Edits to a minibinder against a Brachybacterium acetyltransferase

The target is an acetyltransferase (ribosomal protein N-acetylase) from Brachybacterium.

Target sequence: MIRLRPLHPDDAGTIAGWAADPVFVEHAGWSPDLERSTMYEFWHGVAIAPPRELVRLVATLEGEIVGYADLHGADPSERELGYAVGPSARWGQGLGTAVARAGLSHGFDELGLEEIWAEAPPANTASVRILERLGMRRTGTGDEDEFLGEPTRCAQYRITRREHARLSGPAAPPAPAPGPTGTARYR

Starting binder sequence: MSEALDRLRRLMREYFTLSEQEHAERFLQLAARNRAFVERARRDPEKVLRQISRAVFGTRPRRRR

A model of the two together, with the target as the first chain:
């Protein structure tokens, strides 16, 4: 069971270690030349004093850090969901869907958001499938971007609190997708 | 070169809120210790802006203005 909690300074070492994973770095869109110590110092600092626009939550499975979920934005009723599973060796086990779903629930239940949006490059089919499995609706196309060295425009998705509540009722909707996951987060 | 970093900081002001700029600047000061990073910022500052935004905020930059 995936659990989300606020990022703590003690988490920085584990997450900074993902900078040494070139597959993770490329898909996440992090800089390829950043040293582990740079990422450590930065994530440590974000844990102590996060940007006003960012709620960053560590995802754990059986007490181990497996990823994070971000809720980014300044609007009191709406934020963008981001998520990642790391290192890349953890991909392909349904963790991406679980982390992203937990992020939606946190945004709606704890932050009181009315709406959450997300985006993924169309070529990142694992990420697109995650967003679809979360029940998010395709709403548009984003600005120019790049994924794995290729130009792209992200597919944009949105879900309201009401839509999310219908999918999370006692008659429990569909199980997490079995396909490759955790690759969605070049964003 | 400080010129490369100054152009990148101008992009950061264009795309990020003041709170985000403070965090991105801290990230930039750490990352600029690496000369390969600085050279990439000189060659393609918009791509480096996207990389900073993803590393720092988990999302691509969006124009504020």
């Amino acid at each position: 069971m995936i659990r989300l909690r606020p990022l703590h300074p003690d988490d920085a070492g584990t997450i900074a270690g993902w900078a040494a994973d070139p597959v993770f770095v490329e898909h996440a869109g992090w800089s390829p030349d950043l040293e582990r110590s740079t990422m450590y110092e930065f994530w440590h600092g974000v844990a102590i004093a996060p940007p006003r626009e960012l709620v960053r939550l560590v995802a754990t499975l059986e007490g181990e850090i497996v990823g994070y979920a971000d809720l980014h934005g300044a609007d009191p009723s709406e934020r963008e969901l981001g998520y990642a599973v790391g290192p890349s060796a953890r991909w392909g086990q349904g963790l991406g869907t679980a982390v992203a779903r937990a992020g939606l629930s946190h945004g709606f239940d704890e932050l009181g958001l009315e709406e959450i949006w997300a985006e993924a490059p169309p070529a990142n089919t694992a990420s697109v499938r995650i967003l679809e499995r979360l029940g998010m609706r395709r709403t548009g196309t984003g600005d120019e971007d790049e994924f794995l060295g290729e130009p792209t425009r992200c597919a944009q998705y949105r879900i309201t609190r009401r839509e999310h509540a219908r999918l999370s009722g006692p008659a429990a909707p569909p199980a997490p997708a079995p396909g490759p996951t955790g690759t969605a987060r070049y964003r | 070169m400080s010129e490369a970093l100054d152009r990148l900081r101008r992009l950061m002001r264009e795309y990020f809120t003041l709170s985000e700029q403070e965090h991105a600047e801290r990230f930039l000061q750490l990352a600029a210790r690496n000369r390969a990073f600085v050279e990439r910022a000189r060659r393609d500052p918009e791509k480096v802006l996207r990389q900073i935004s993803r590393a720092v905020f988990g999302t691509r930059p969006r124009r504020r203005r």

All structures and effects on binding described here are computational predictions, and none has been measured.

Trial 1. The starting design, which is the first template, receives glutamine in place of Glu20, lysine in place of Arg40 and leucine in place of Arg60. Predicted binding to the target is reduced. Gln20 keeps the hydrogen bond to target His72 and removes a like-charge approach to target Glu53. Lys40 still pairs with target Asp33 but gives up target Ser31 and Pro32. In the binder's C-terminal loop, Leu60 merely rests against target Asp145, whereas arginine formed salt bridges with target Glu119 and Asp143. Removing a positive charge from this acidic patch is a plausible cost, though the edits are not tested separately.

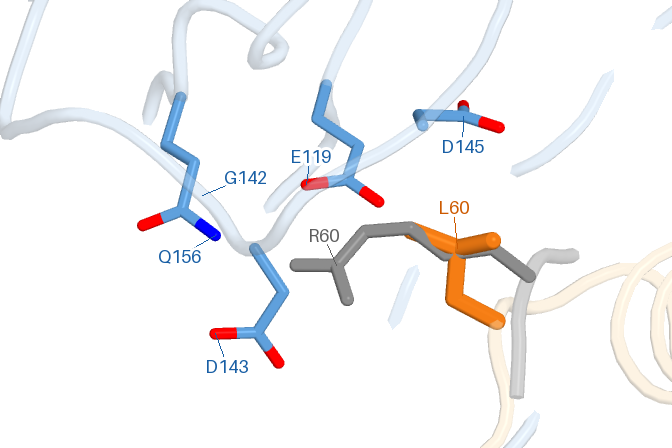
Leucine (orange) in place of binder Arg60 (gray), with target Glu119, Asp143 and Asp145 (blue). Only one of the repeated predictions is pictured each time, with dashes for its possible hydrogen bonds; the text follows the consensus of the predictions, so the two can differ.

Trial 2. Relative to the template, leucine in place of Val56 and aspartate in place of Gly58 are predicted to make a much poorer binder. Leu56, in helix 4, reproduces valine's packing on target Phe42 and its backbone hydrogen bond to target Arg56. Gly58, in the following loop, only grazed the target. Asp58 packs on target Gly82 and hydrogen-bonds to the backbone of target Tyr83, but also presses against target Asp70. Repulsion between these carboxylates may outweigh the added contacts.

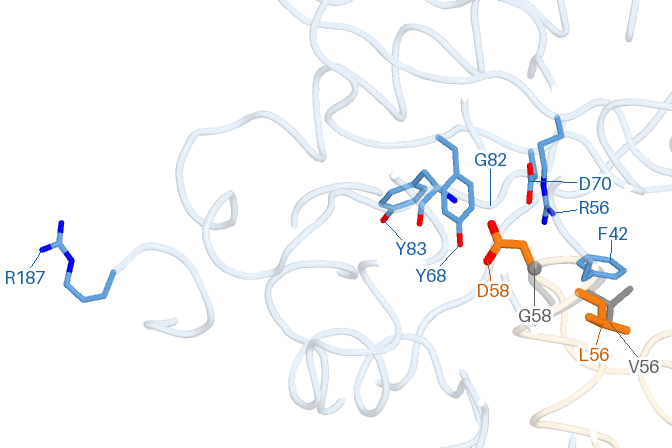
Aspartate in place of Gly58 and leucine in place of Val56, with target Phe42, Arg56, Asp70, Gly82 and Tyr83.

Trial 3. With tyrosine in place of Arg54 and leucine in place of Ala55, computed binding goes up against the template. Both positions lie in helix 4. Ala55 reached only target Trp30, whereas Leu55 also packs on target Met39, Phe42 and Trp43, and takes over the backbone hydrogen bond to target Arg56. Tyr54 replaces a salt bridge to target Asp145 with a hydrogen bond and lies against target Arg185 and Arg187. Fuller occupation of a hydrophobic pocket is a likely benefit, perhaps helped by removing a positive charge near those arginines. This design becomes the template.

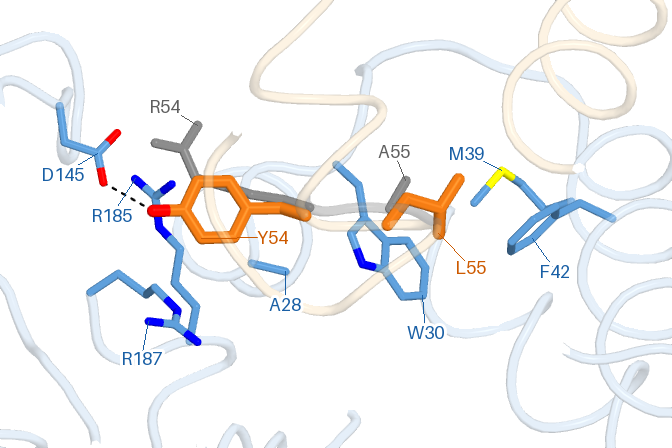
Tyrosine in place of Arg54 and leucine in place of Ala55, with target Trp30, Met39, Phe42, Asp145, Arg185 and Arg187.

Trial 4. Aspartate in place of Ser19, histidine in place of Glu20 and tyrosine in place of His23 seem, in the model, to disfavor complex formation. All are in helix 2. Asp19 gains a salt bridge with target Arg52 but brings a negative charge close to target Glu53. His20 hydrogen-bonds to target Glu53 as well as His72, and Tyr23 extends histidine's contacts along target Ala49, Pro50 and Pro51. The interface looks richer, so the contacts do not readily explain the decline.

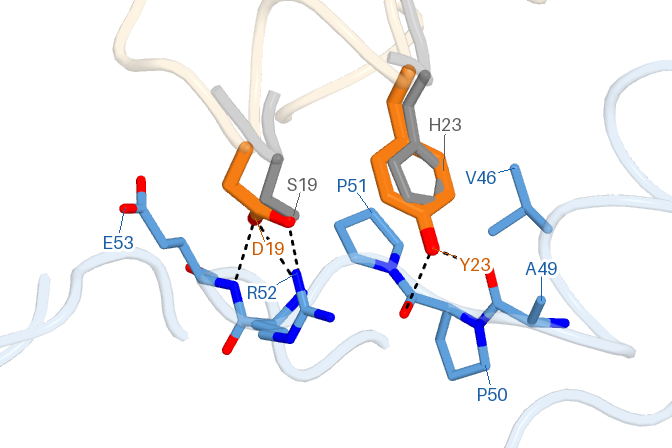
Tyrosine in place of His23 and aspartate in place of Ser19, with target Ala49, Pro50, Pro51, Arg52 and Glu53.

Trial 5. After tyrosine in place of Asn34, glutamine in place of Phe37 and tyrosine in place of Arg50, predicted binding is greatly reduced. Asn34, in the loop between helices 2 and 3, hydrogen-bonded to target Glu35 and the backbone of target Asp33, while Tyr34 hardly reaches the surface. Gln37 retains target Leu34 but loses target Ser31. Tyr50 makes no lasting contact where arginine paired with target Glu146. Each edit removes an interaction, and the losses may add up.

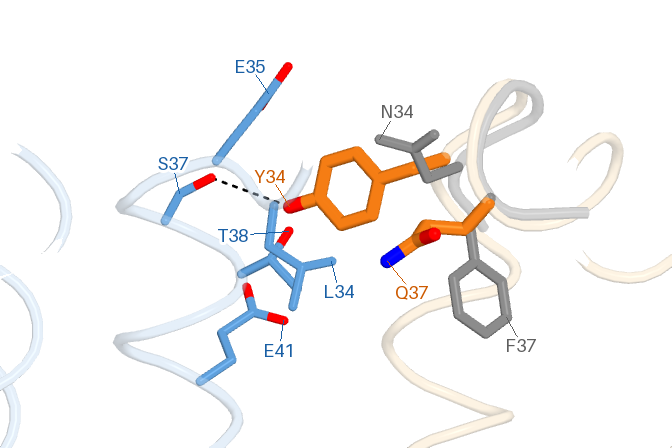
Tyrosine in place of Asn34 and glutamine in place of Phe37, with the old binder overlaid on the new pose and target Leu34, Glu35, Ser37 and Thr38 shown.

Trial 6. Isoleucine in place of Phe37 and alanine in place of Lys47 give a poorer predicted binder than the template. Ile37, in helix 3, packs on target Asp33 and Leu34 but no longer on target Ser31, and nearby binder Ala31 and Asn34 lose their hold on target Leu34. Ala47, in helix 4, cannot replace lysine's salt bridge with target Glu146. Either the altered packing or the missing charge could be responsible.

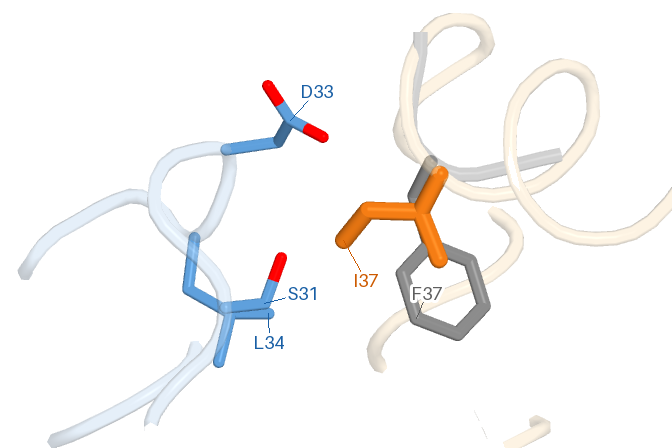
Isoleucine in place of Phe37, with target Ser31, Asp33 and Leu34.

Trial 7. With leucine in place of Phe27, phenylalanine in place of Leu30 and lysine in place of Arg62, modelled binding is down. Phe27, in helix 2, packed on target Leu34 and Phe42, but Leu27 finds no stable partner. Phe30 contacts target Leu34 and Thr38, whereas leucine lay on target Glu41 and Phe42. Lys62 preserves arginine's salt bridges with target Glu80 and Glu119 and its packing on target Trp117. Binder Tyr15 and Phe16 enter the interface while Thr17 leaves it, suggesting that the exchange of side-chain sizes unsettles this part of the binder.

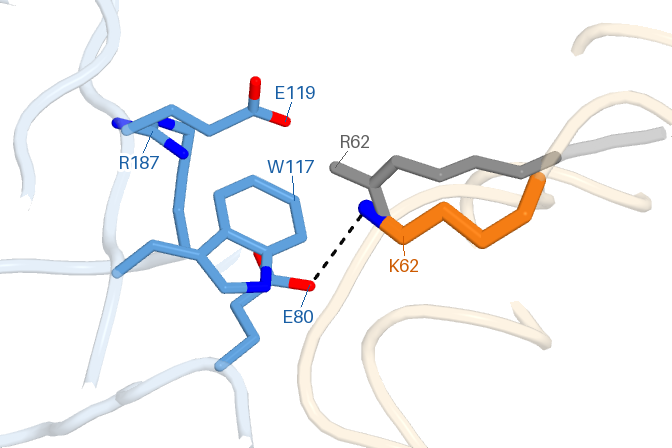
Lysine in place of Arg62, with target Glu80, Trp117, Glu119 and Arg187.

Trial 8. Glutamine in place of Leu30 and isoleucine in place of Phe37 are predicted to disfavor complex formation. The polar Gln30 only brushes target Thr38 and Glu41, forfeiting leucine's packing on target Phe42. Ile37 again loses target Ser31, and binder Ala31 and Asn34 lose the same contacts as in trial 6. The repetition suggests that the Phe37 ring helps seat this region against the target loop, although isoleucine is never tested alone.

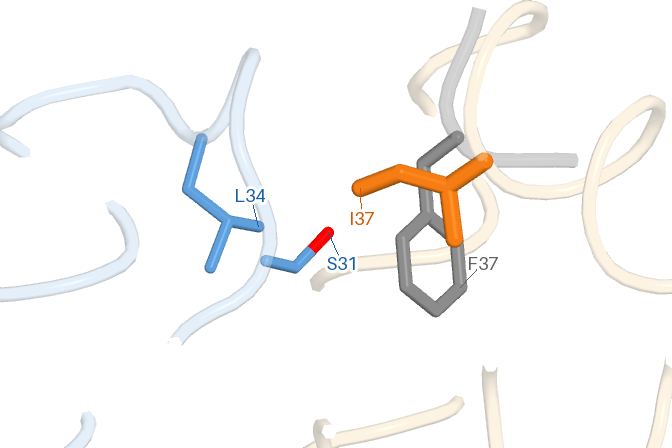
Isoleucine in place of Phe37, with target Ser31 and Leu34.

Trial 9. Predicted binding after glutamate in place of Ser19, glutamine in place of Tyr54 and arginine in place of Leu55 is sharply reduced. Glu19 gains a salt bridge with target Arg52 but loses serine's hydrogen bond to target Glu53. Gln54 touches target Tyr186 and abandons tyrosine's partners. Arg55 contacts the same pocket residues as leucine, but places a charge among aromatic and methionine side chains. The cost of stripping water from that charge probably contributes, which a simple inventory of contacts would miss.

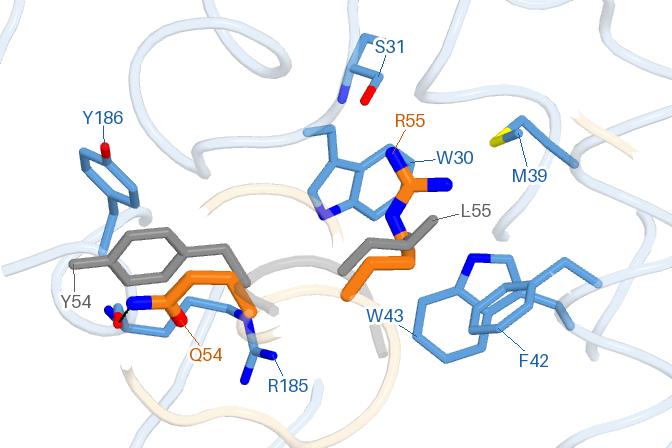
Arginine in place of Leu55 and glutamine in place of Tyr54, with target Trp30, Met39, Phe42, Trp43, Arg185 and Tyr186.

Trial 10. Asparagine in place of Arg33 and arginine in place of Lys47 make a binder predicted to be about equivalent to the template. Neither Arg33 in this template nor Asn33 holds a persistent contact. Arg47 keeps the salt bridge with target Glu146 and adds some packing against it, so either basic side chain appears to serve. The edits are not carried forward.

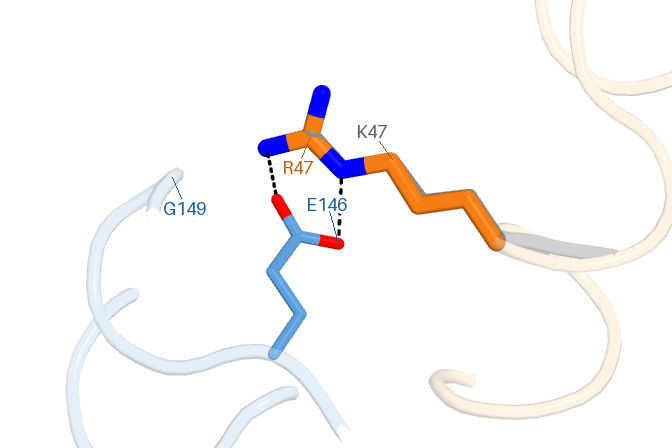
Arginine in place of Lys47, with target Glu146 and Gly149.

Trial 11. With glycine in place of Tyr54, arginine in place of Leu55 and alanine in place of Val56, computed binding falls far below that of the template. Gly54 has no side chain to meet target Asp145 and may also loosen helix 4. Ala56 still touches target Phe42. Arg55 finds a hydrogen bond to target Ser31 but loses target Trp43 and again brings charge to the hydrophobic pocket. Both designs with Arg55 fare very poorly, though both also lack Tyr54.

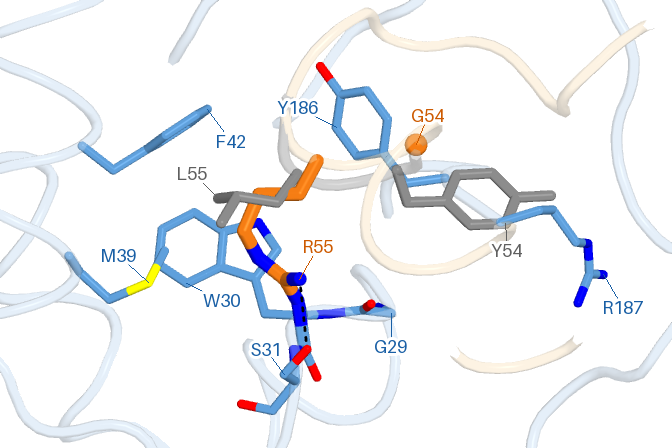
Arginine in place of Leu55 and glycine in place of Tyr54, with target Trp30, Ser31, Met39, Phe42 and Arg187.

Trial 12. Asparagine in place of Arg33, isoleucine in place of Tyr54 and lysine in place of Arg60 seem to leave predicted complex formation essentially unaffected. Asn33 again stays clear of the target. Ile54 packs on target Gly29, giving up target Asp145, Arg185 and Arg187. Lys60 keeps the salt bridge to target Glu119 and pairs with target Asp145 instead of Asp143. Tyrosine's particular contacts thus appear dispensable in this combination, which points indirectly to the importance of Leu55 in trials 3, 9 and 11. The template is retained.

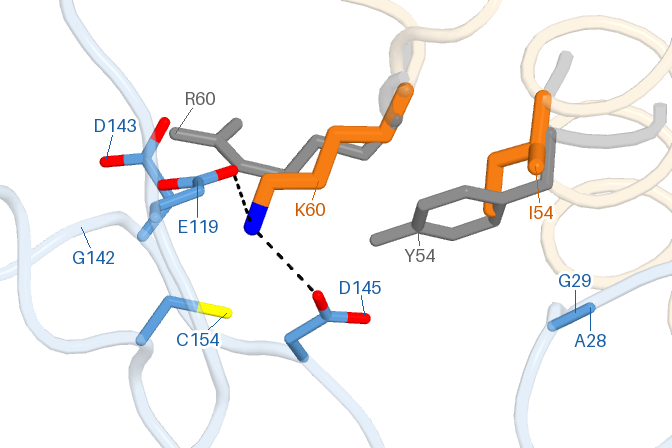
Isoleucine in place of Tyr54 and lysine in place of Arg60, with target Gly29, Glu119, Asp143 and Asp145.

Trial 13. After phenylalanine in place of Leu55 and histidine in place of Arg60, predicted binding is reduced. Phe55 meets the same pocket residues as leucine, and the contacts do not show whether its ring fits as comfortably. His60, likely uncharged, touches target Asp145 and hydrogen-bonds to the backbone of target Glu144, but forms no salt bridge. Binder Arg62 also loses target Glu80. Together with trials 1 and 12, this suggests that position 60 needs a positive charge.

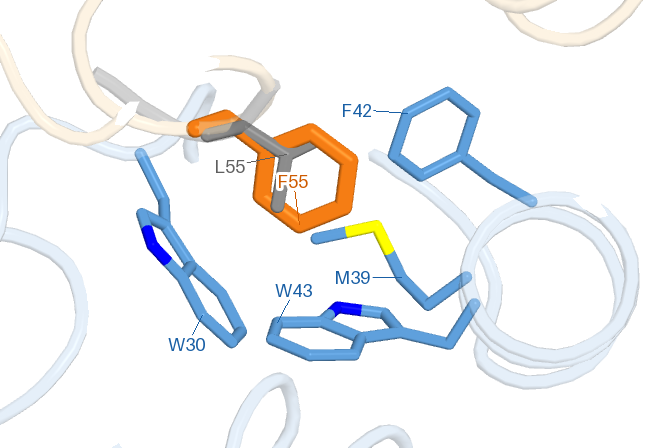
Phenylalanine in place of Leu55, with target Trp30, Met39, Phe42 and Trp43.

Trial 14. Relative to the template, phenylalanine in place of Met12, glycine in place of Ser19 and lysine in place of Arg62 make a better predicted binder. Position 12, in helix 1, has no steady target contact before or after, and Gly19 gives up serine's hydrogen bonds to target Arg52 and Glu53. Lys62 keeps target Glu80 and Trp117, loses the salt bridge to target Glu119, and avoids arginine's close approach to target Arg187. Binder Arg50 and Arg60 gain packing on target Asp145 and Glu119, respectively. Relief of repulsion may help, but Lys62 also appeared in the decline of trial 7, and the contacts leave the gain largely unexplained. This design becomes the template.

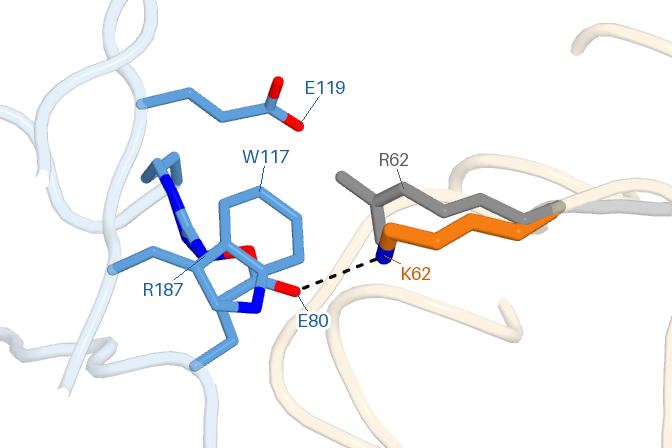
Lysine in place of Arg62, with target Glu80, Trp117, Glu119 and Arg187.

Trial 15. With leucine in place of Phe27 and phenylalanine in place of Leu30, modelled binding is down against the new template. Leu27 keeps target Phe42 but loses target Leu34, as does binder Asn34. Phe30 lies on target Thr38 and Glu41, away from target Phe42. Since Lys62 is now present in both designs, the decline belongs to this pair of edits, which suggests that the placement of the large and small hydrophobic side chains matters.

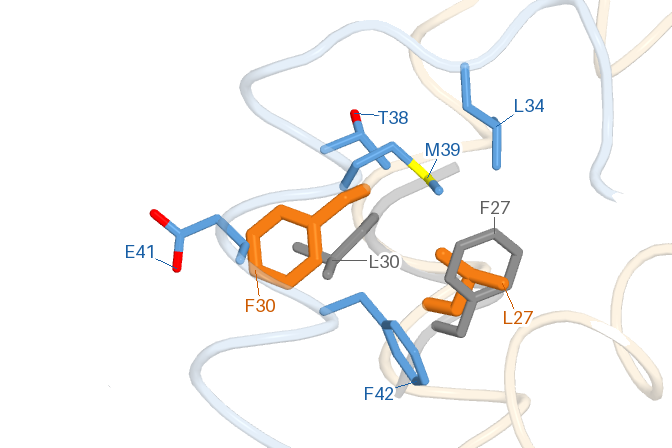
Leucine in place of Phe27 and phenylalanine in place of Leu30, with target Leu34, Thr38, Glu41 and Phe42.

The best design overall is that of trial 14, which carries Phe12, Gly19, Tyr54, Leu55 and Lys62. It is predicted to bind far better than the starting design, and its interface is modelled with confidence.

Final binder sequence: MSEALDRLRRLFREYFTLGEQEHAERFLQLAARNRAFVERARRDPEKVLRQISYLVFGTRPKRRR

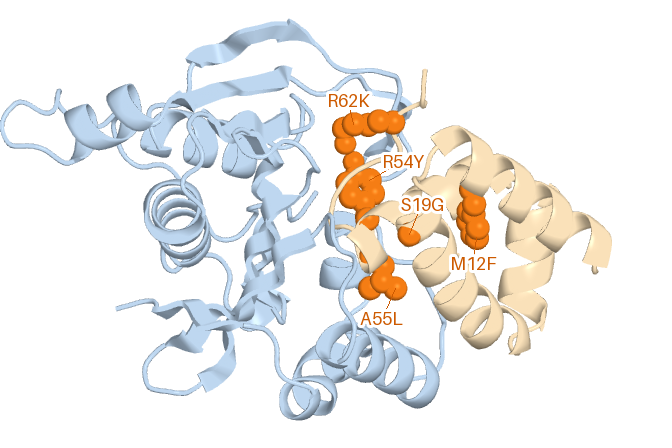
The final complex, with the target in pale blue, the binder in pale orange and the side chains that differ from the start as orange spheres.

Against this target, the predictions favor a hydrophobic center flanked by basic side chains, although every inference rests on edits made in groups. At the center, they favor leucine at binder position 55, in the pocket of target Trp30, Met39, Phe42 and Trp43. Binder Phe27, Leu30 and Val56 cover target Phe42, while Phe37 and Asn34 hold the target loop from Ser31 to Glu35. Position 54 appears to accept tyrosine or isoleucine.

On the acidic flank, the predictions favor lysine or arginine at binder position 47, facing target Glu146, and at position 60, facing target Glu119 and nearby aspartates. The best design also has Arg50 beside target Asp145 and Glu146, and Lys62 beside target Glu80. Binder position 33 appears tolerant, and position 19 needs no side-chain contact. The predictions argue against a charge in the pocket at position 55, an acid at position 58 next to target Asp70, loss of the basic side chains, exchange of Phe27 and Leu30, and smaller or polar replacements for Phe37.